# Shaping a minibinder against a bacterial peptidase domain

The target was a bacterial protein containing a peptidase S24/S26A/S26B/S26C domain, and the design was an 87-residue minibinder. All structures and outcomes here were computed, not measured.

Target sequence: MDERQWAIVAVDALARGEVVQVRPRGHSMRGRIEDGSRVTLAPCLPDDLAVGDVVLARVRGWLLVLHQIVDIQAGRFQIGTTSGRIDGWVSAADIVGRVIAVEESDESFHEI

Starting binder: NQEDEDDENAKYAGVLYDVETDEAFAYLWGKSIKKIIKAAKKELKENGLKPSAVELDVYKSKDGLPQLVAVYRGKNIEKAIKKYANQ

Here is the predicted structure of the unmutated complex.
């Protein structure tokens, strides 16, 4: 029902420095993360983030999305989807965690 | 007008999902549910989508976190458009 409940649970765990597994709904990362996949999120440092990383981020300070970094400029991160939609620029404080592994619905597994 | 469509301090967000793929394909921002529904109508028109093809989830910002406050799908999204956006 609540498409963002998985994200709220993940924020709490990541804020405690914990690795957490979630199954996100409607994440707009088709082609990289397929629907129904189990995703492993880890706390991250801004200096370890790169273009191409998939992150749990706050857009406009509050809406949680699981999208990719498409550009980095002057310590800010541009967030977007695999379809090319751009969410905007966020600060380092808005990056809650980074995807470190994906387990697809057919039990396939890959690190990213 | 710009404030209504692209307000950096918007208290509400709408997420449009394609009901067949479950993919979120549009994000809408506004100061009220009415503004979100108006933006959703515009988005559907611009993409040539019927209301029956989408789900609209509406979130309110509360203490820096998203709170789901409405889900519109099927006849409910058509009713919401009639109530708020065609006035």
């Amino acid at each position: 029902m609540d498409e963002r409940q998985w994200a709220i649970v993940a924020v709490d765990a990541l804020a405690r420095g914990e690795v957490v597994q979630v199954r996100p709904r409607g994440h707009s990362m088709r082609g990289r993360i397929e629907d129904g996949s189990r995703v492993t999120l880890a706390p991250c440092l801004p200096d370890d983030l790169a273009v191409g990383d998939v992150v749990l981020a706050r857009v406009r300070g509050w809406l949680l999305v699981l999208h990719q970094i498409v550009d980095i400029q002057a310590g800010r991160f541009q967030i977007g989807t695999t379809s090319g939609r751009i969410d905007g620029w966020v600060s380092a404080a808005d990056i809650v965690g980074r995807v470190i592994a994906v387990e697809e619905s057919d039990e396939s597994f890959h690190e990213i | 007008n710009q404030e209504d469509e692209d307000d950096e301090n918007a208290k509400y967000a709408g997420v449009l999902y394609d009901v067949e793929t479950d993919e979120a394909f549009a994000y809408l921002w506004g100061k009220s549910i009415k503004k979100i529904i108006k933006a959703a109508k515009k988005e559907l028109k611009e993409n040539g989508l019927k209301p029956s093809a989408v789900e609209l989830d509406v979130y309110k910002s509360k203490d820096g976190l998203p709170q789901l406050v409405a889900v519109y799908r099927g006849k409910n999204i058509e009713k919401a458009i009639k109530k708020y956006a065609n006035q």

The target's site combined a hydrophobic patch around W62 and L63 with a polar loop from R25 to R30, with R4, R60, H67 and R85 nearby. The starting binder covered the patch with A13, Y27, W29, Y59, S61 and P66. Its D22, E55 and D57 formed salt bridges with target R25, and its E23 with target R30.

## The binder's sheet and acidic loop

Trial 1, V15I+Y27H+E55S+S61Q, gave a far worse predicted binder, with no dependable placement on the target. Binder Y27 had lain against target L63, V65 and R85 and hydrogen-bonded to H67, while binder E55 had paired with target R25. Shrinking the ring and removing the charge could both have hurt.

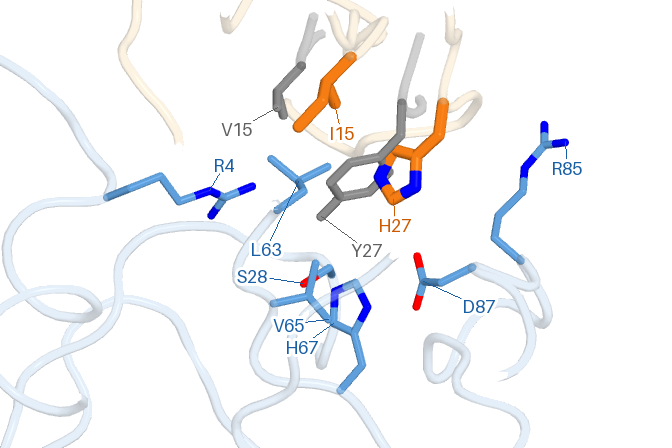
Y27H and V15I near target L63, V65, H67 and R85, with old side chains gray, new ones orange and target residues blue. These views use one predicted model apiece and draw its polar contacts as dashes; only those that persist from model to model count as bonds in the text.

In trial 2, D22S+L68H meant a loss in modelled complex formation. Binder S22 made a backbone hydrogen bond with target H27, and binder H68 bonded to the backbone of target M1. These apparently did not replace the packing and salt bridge that the aspartate had offered target R25.

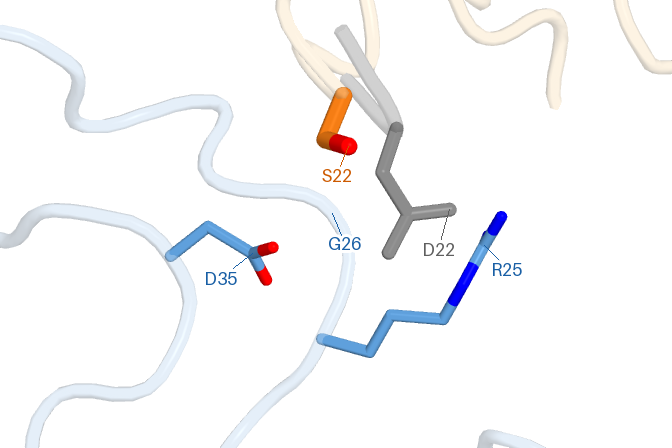
D22S beside target R25, G26 and D35.

With T21G+F25Q+L65V in trial 3, predicted affinity fell steeply, and no reliable complex emerged. All three original residues had only grazed the target, so their contacts do not explain the result.

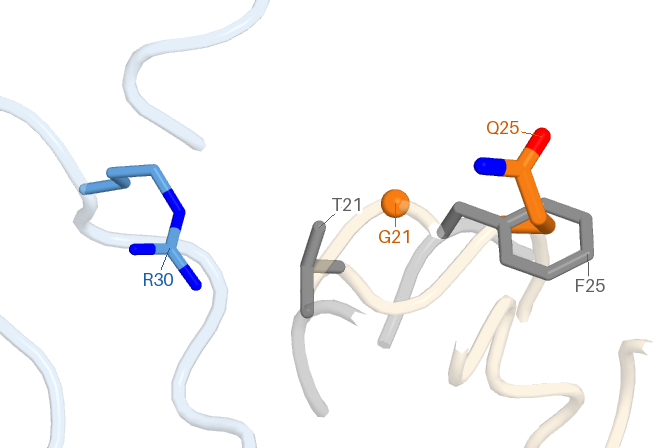
T21G and F25Q superimposed on the earlier pose, with target R30.

After V15D+E23Q+W29N+D57K in trial 4, computed binding deteriorated badly, leaving the binder's position uncertain. Binder W29 had covered target V59, R60, W62 and L63, a surface too broad for asparagine. The changes also removed acidic partners of target R30 and R25, and the new lysine may have repelled R25.

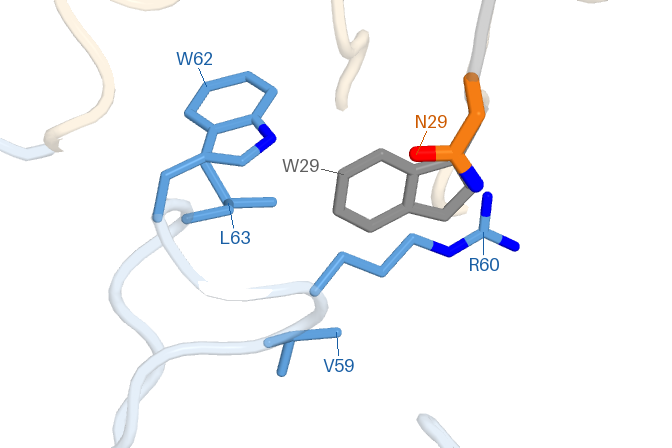
W29N overlaid on the earlier pose, among target V59, R60, W62 and L63.

Trial 5, E8R+A13E+Y59W, was predicted to bind far worse and found no convincing fit. Binder A13 and Y59 had both rested on target W62 and L63, whereas binder E8 had hardly reached the target. A carboxylate at position 13 seems ill suited to that greasy surface, though no change was tested alone.

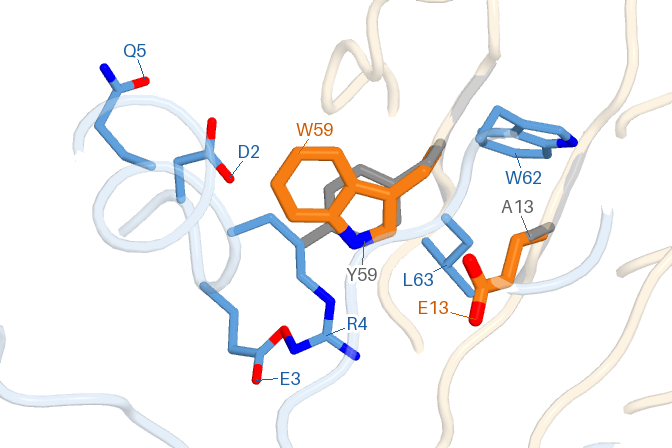
Y59W and A13E placed on the earlier pose, near target R4, W62 and L63.

For trial 6, Y17F+E55D+L65F+P66S, the computed consequence was a large loss in complex formation, with no trustworthy orientation. Binder P66 had nestled against target I8, W62 and L64, where serine would offer less nonpolar surface. The shorter acid at binder position 55 may also have struggled to reach target R25.

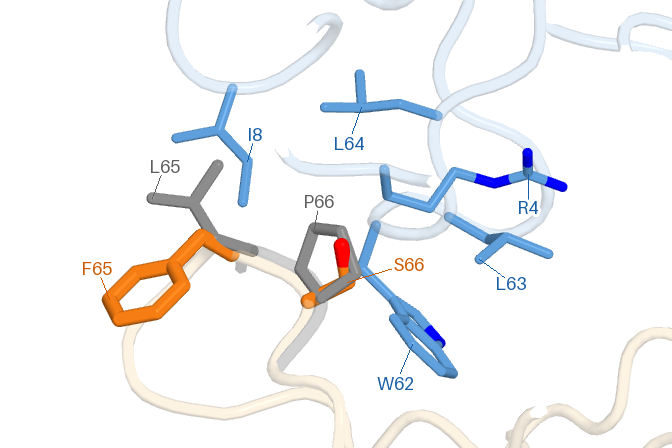
P66S and L65F on the earlier pose, with target I8, W62, L63 and L64.

The F25Y+K60D variant of trial 7 dropped sharply in expected affinity and could not be placed reliably. Binder F25 had only brushed target R85, and binder K60 target W62, so the contacts leave the drop unexplained.

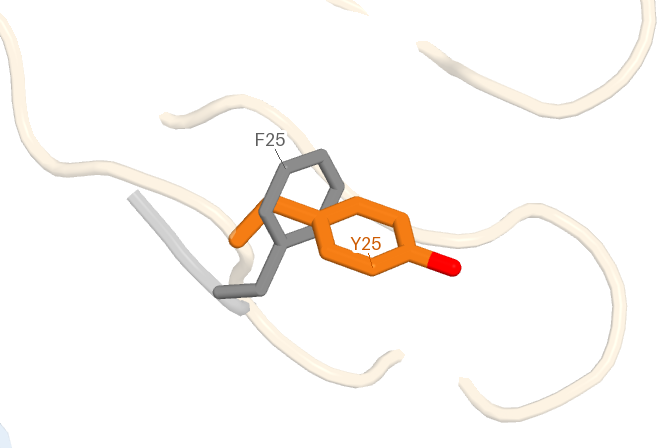
F25Y superimposed on the earlier pose, with no target residue close enough to draw.

Following Y17G+D22A in trial 8, modelled binding became much weaker, without a well-defined complex. Binder Y17 had leaned on target G26 and binder D22 had paired with target R25. Trimming both probably loosened the hold on that loop, and glycine may have destabilized the binder's strand.

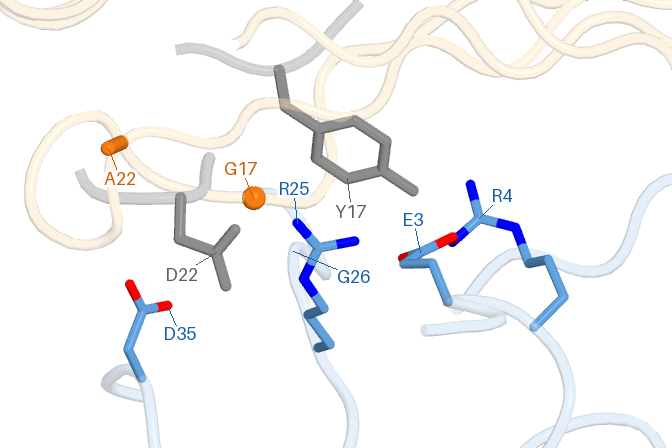
D22A and Y17G overlaid on the earlier pose, near target R25, G26 and D35.

Trial 9, E23D+A24P, produced a worse binder in the prediction. Binder D23 lay against target H27 instead of bridging to R30. Binder P24 touched target S28 but lacked alanine's backbone hydrogen bond to it, perhaps because proline has no amide hydrogen. Binder T21 gained a bond to target H27, but binder Y17 and Y27 let go of target G26 and H67, respectively.

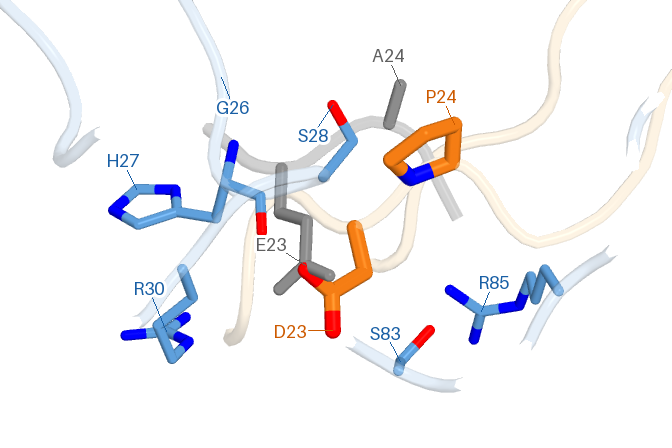
A24P and E23D beside target H27, S28 and R30.

## The hydrophobic patch and its basic rim

In trial 10, Y27A+W29L brought a heavy loss in predicted complex formation, and no credible binding mode remained. Both binder rings had pressed on target L63 and its neighbors, so shrinking them together probably uncovered too much of the patch. The starting design was still the current lead.

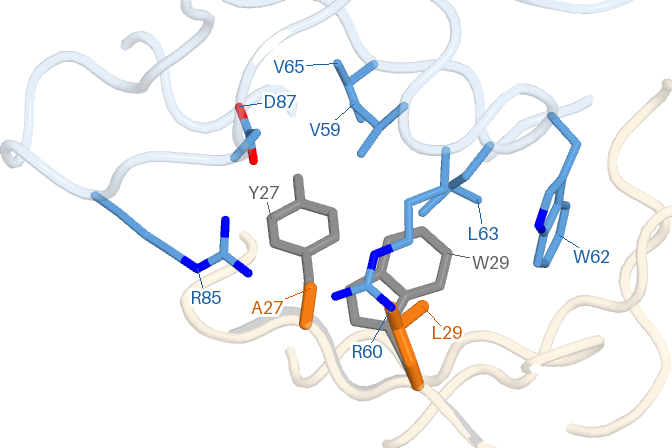
Y27A and W29L on the earlier pose, with target V59, W62, L63 and V65.

With A24E+Y27I+S61N in trial 11, predicted affinity increased, and this variant became the current lead. Binder A24 had offered only a backbone hydrogen bond to target S28. The glutamate rested on S28, formed salt bridges with target R4 and R85, and hydrogen-bonded to H67 and, through the backbone, R85.

Binder I27 kept only the tyrosine's contact with target L63, while binder N61 stayed on target W62 as the serine had. My reading is that an acid suited this basic rim and took over the tyrosine's polar role, although the three changes were not separated.

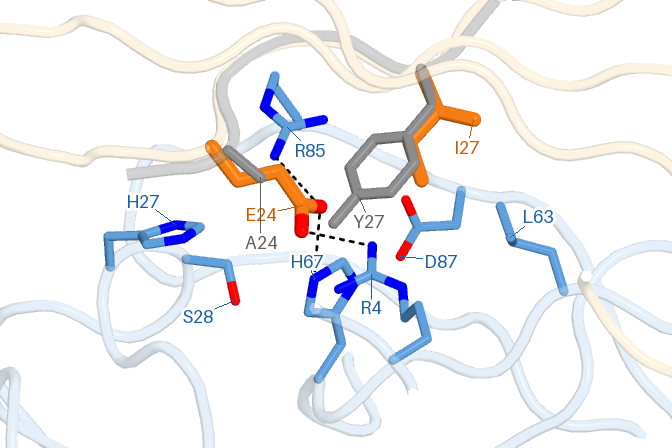
Y27I and A24E among target R4, S28, L63, H67 and R85.

After D6N+K11Q+Y12W+L56V in trial 12, computed binding improved, and all four changes were carried forward. Their own contacts hardly explain why: binder positions 11 and 12 still skimmed target W62, binder N6 just reached target R60, and binder V56 had no steady partner. The effect may have been indirect, since binder A10 and T21 gained backbone hydrogen bonds to target W62 and H27, respectively, though binder A13 left target L63.

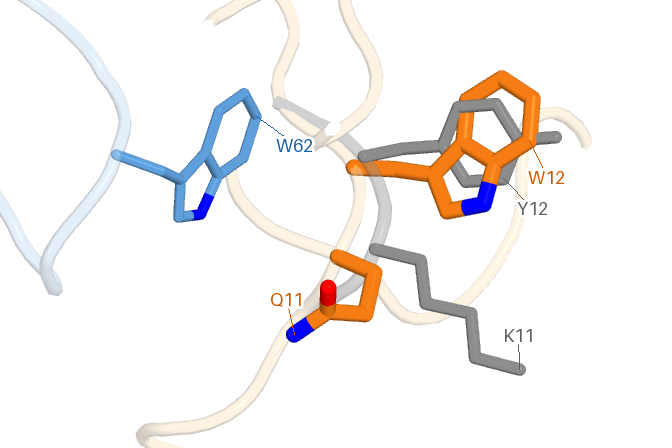
K11Q and Y12W next to target W62.

Trial 13, A10V+Y59H, gave a poorer predicted binder than the current lead. Binder V10 lost the backbone bond to target W62. Binder H59 sat on target W62 and L63, whereas the tyrosine had spanned R4 and W62. Backbone bonds from binder D7 to target R60 and binder D22 to target H27 also disappeared, and binder E24 came near the like-charged target D87, suggesting a less favorable seating.

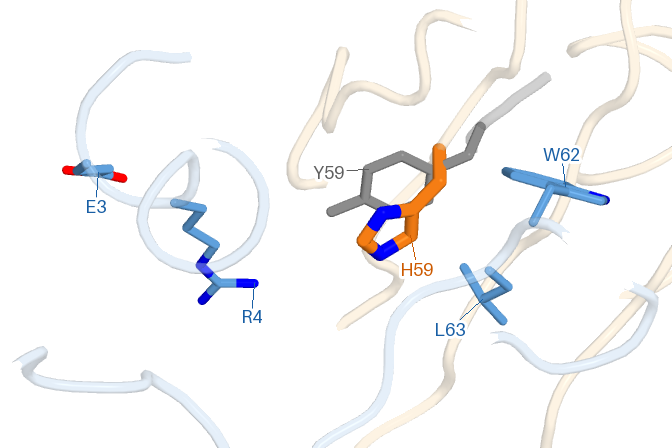
Y59H with target R4, W62 and L63.

## The polar loop and the edge of the patch

In trial 14, D22N+Y59W yielded a gain in modelled complex formation and became the current lead. Binder D22 had paired with target R25 but also sat near the negative target D35. Asparagine hydrogen-bonded to both, fitted against G26 and kept the backbone bond with H27, plausibly relieving repulsion without abandoning the loop.

Binder W59 added target L63 to the tyrosine's contacts with R4 and W62, and binder E55 replaced E24 as the salt-bridge partner of target R4. Y59W had also appeared in trial 5, so that loss may have reflected its companions or the earlier background.

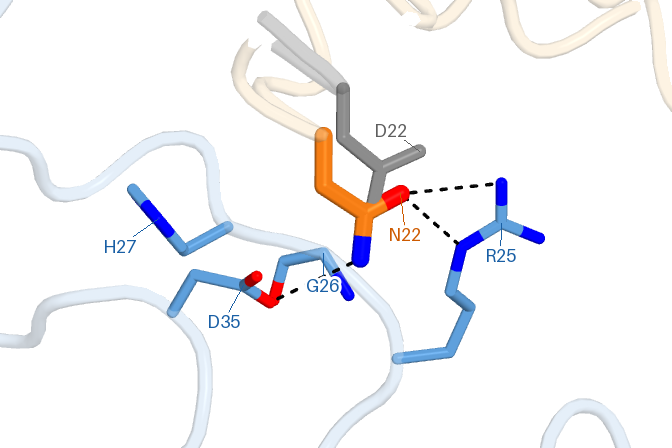
D22N beside target R25, G26, H27 and D35.

For N22Y+E23Q+G64H+P66N in trial 15, expected affinity decreased. Binder Y22 still bonded to target R25 and H27 but lost G26 and D35. Binder Q23 traded the salt bridge with target R30 for a bond to the H27 backbone, and binder D57 parted from target R25. Binder H64 gained hydrogen bonds to target R58 and G61, and binder N66 gained one to target W62 while leaving I8. The additions apparently did not offset the losses.

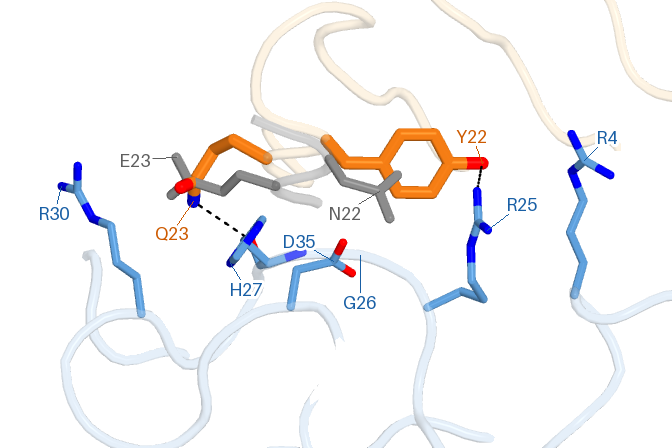
N22Y and E23Q near target R25, H27, R30 and D35.

After Q11F+W59V+L65V in trial 16, predicted binding deteriorated greatly, and the binder sat differently on the target. Binder F11 now lay on target I8 and V11, binder V59 on target I8, and binder V65 had no steady partner. Losing the broad ring across target R4, W62 and L63 may have let the binder slip.

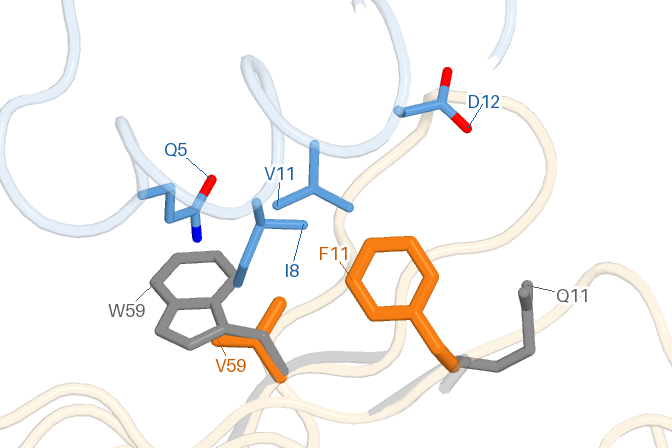
W59V and Q11F near target Q5, I8, V11 and D12, with the old binder superimposed on the new pose.

## The whole interface

The best design was that of trial 14, predicted to bind far better than the start, with a confidently modelled interface. It carried D6N+K11Q+Y12W+D22N+A24E+Y27I+L56V+Y59W+S61N.

Final binder: NQEDENDENAQWAGVLYDVETNEEFAILWGKSIKKIIKAAKKELKENGLKPSAVEVDVWKNKDGLPQLVAVYRGKNIEKAIKKYANQ

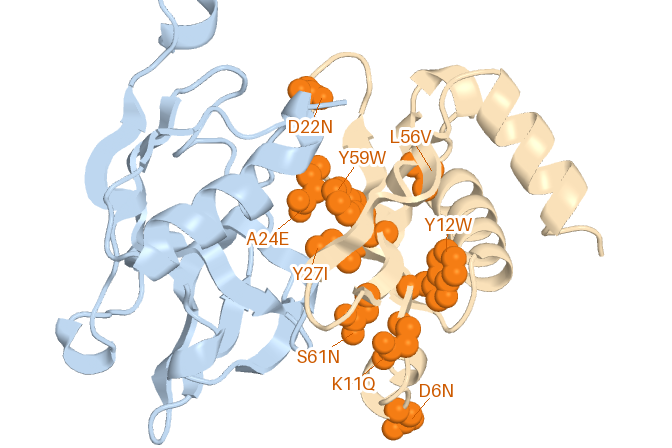
The final complex, with the target pale blue, the binder pale orange and side chains that differ from the start as orange spheres.

The predictions favored broad nonpolar cover over target W62 and L63: tryptophans at binder positions 29 and 59, supported by A13, I27 and P66. Around that patch they favored acids facing arginines, with binder E23 at target R30, binder E24 at target R85 and H67, and binder E55 and D57 at target R4 and R25. At binder position 22, between the opposite charges of target R25 and D35, they favored a neutral amide able to bond with both.

Because every trial combined changes, these preferences remain inferences. On that footing, the predictions argued against shrinking the rings at binder positions 29 and 59, charging position 13, stripping the ring from 17, putting proline at 24, or placing serine, alanine or tyrosine at 22. They also disfavored shortening or removing the acids that reached the target's arginines, even when new hydrogen bonds appeared elsewhere.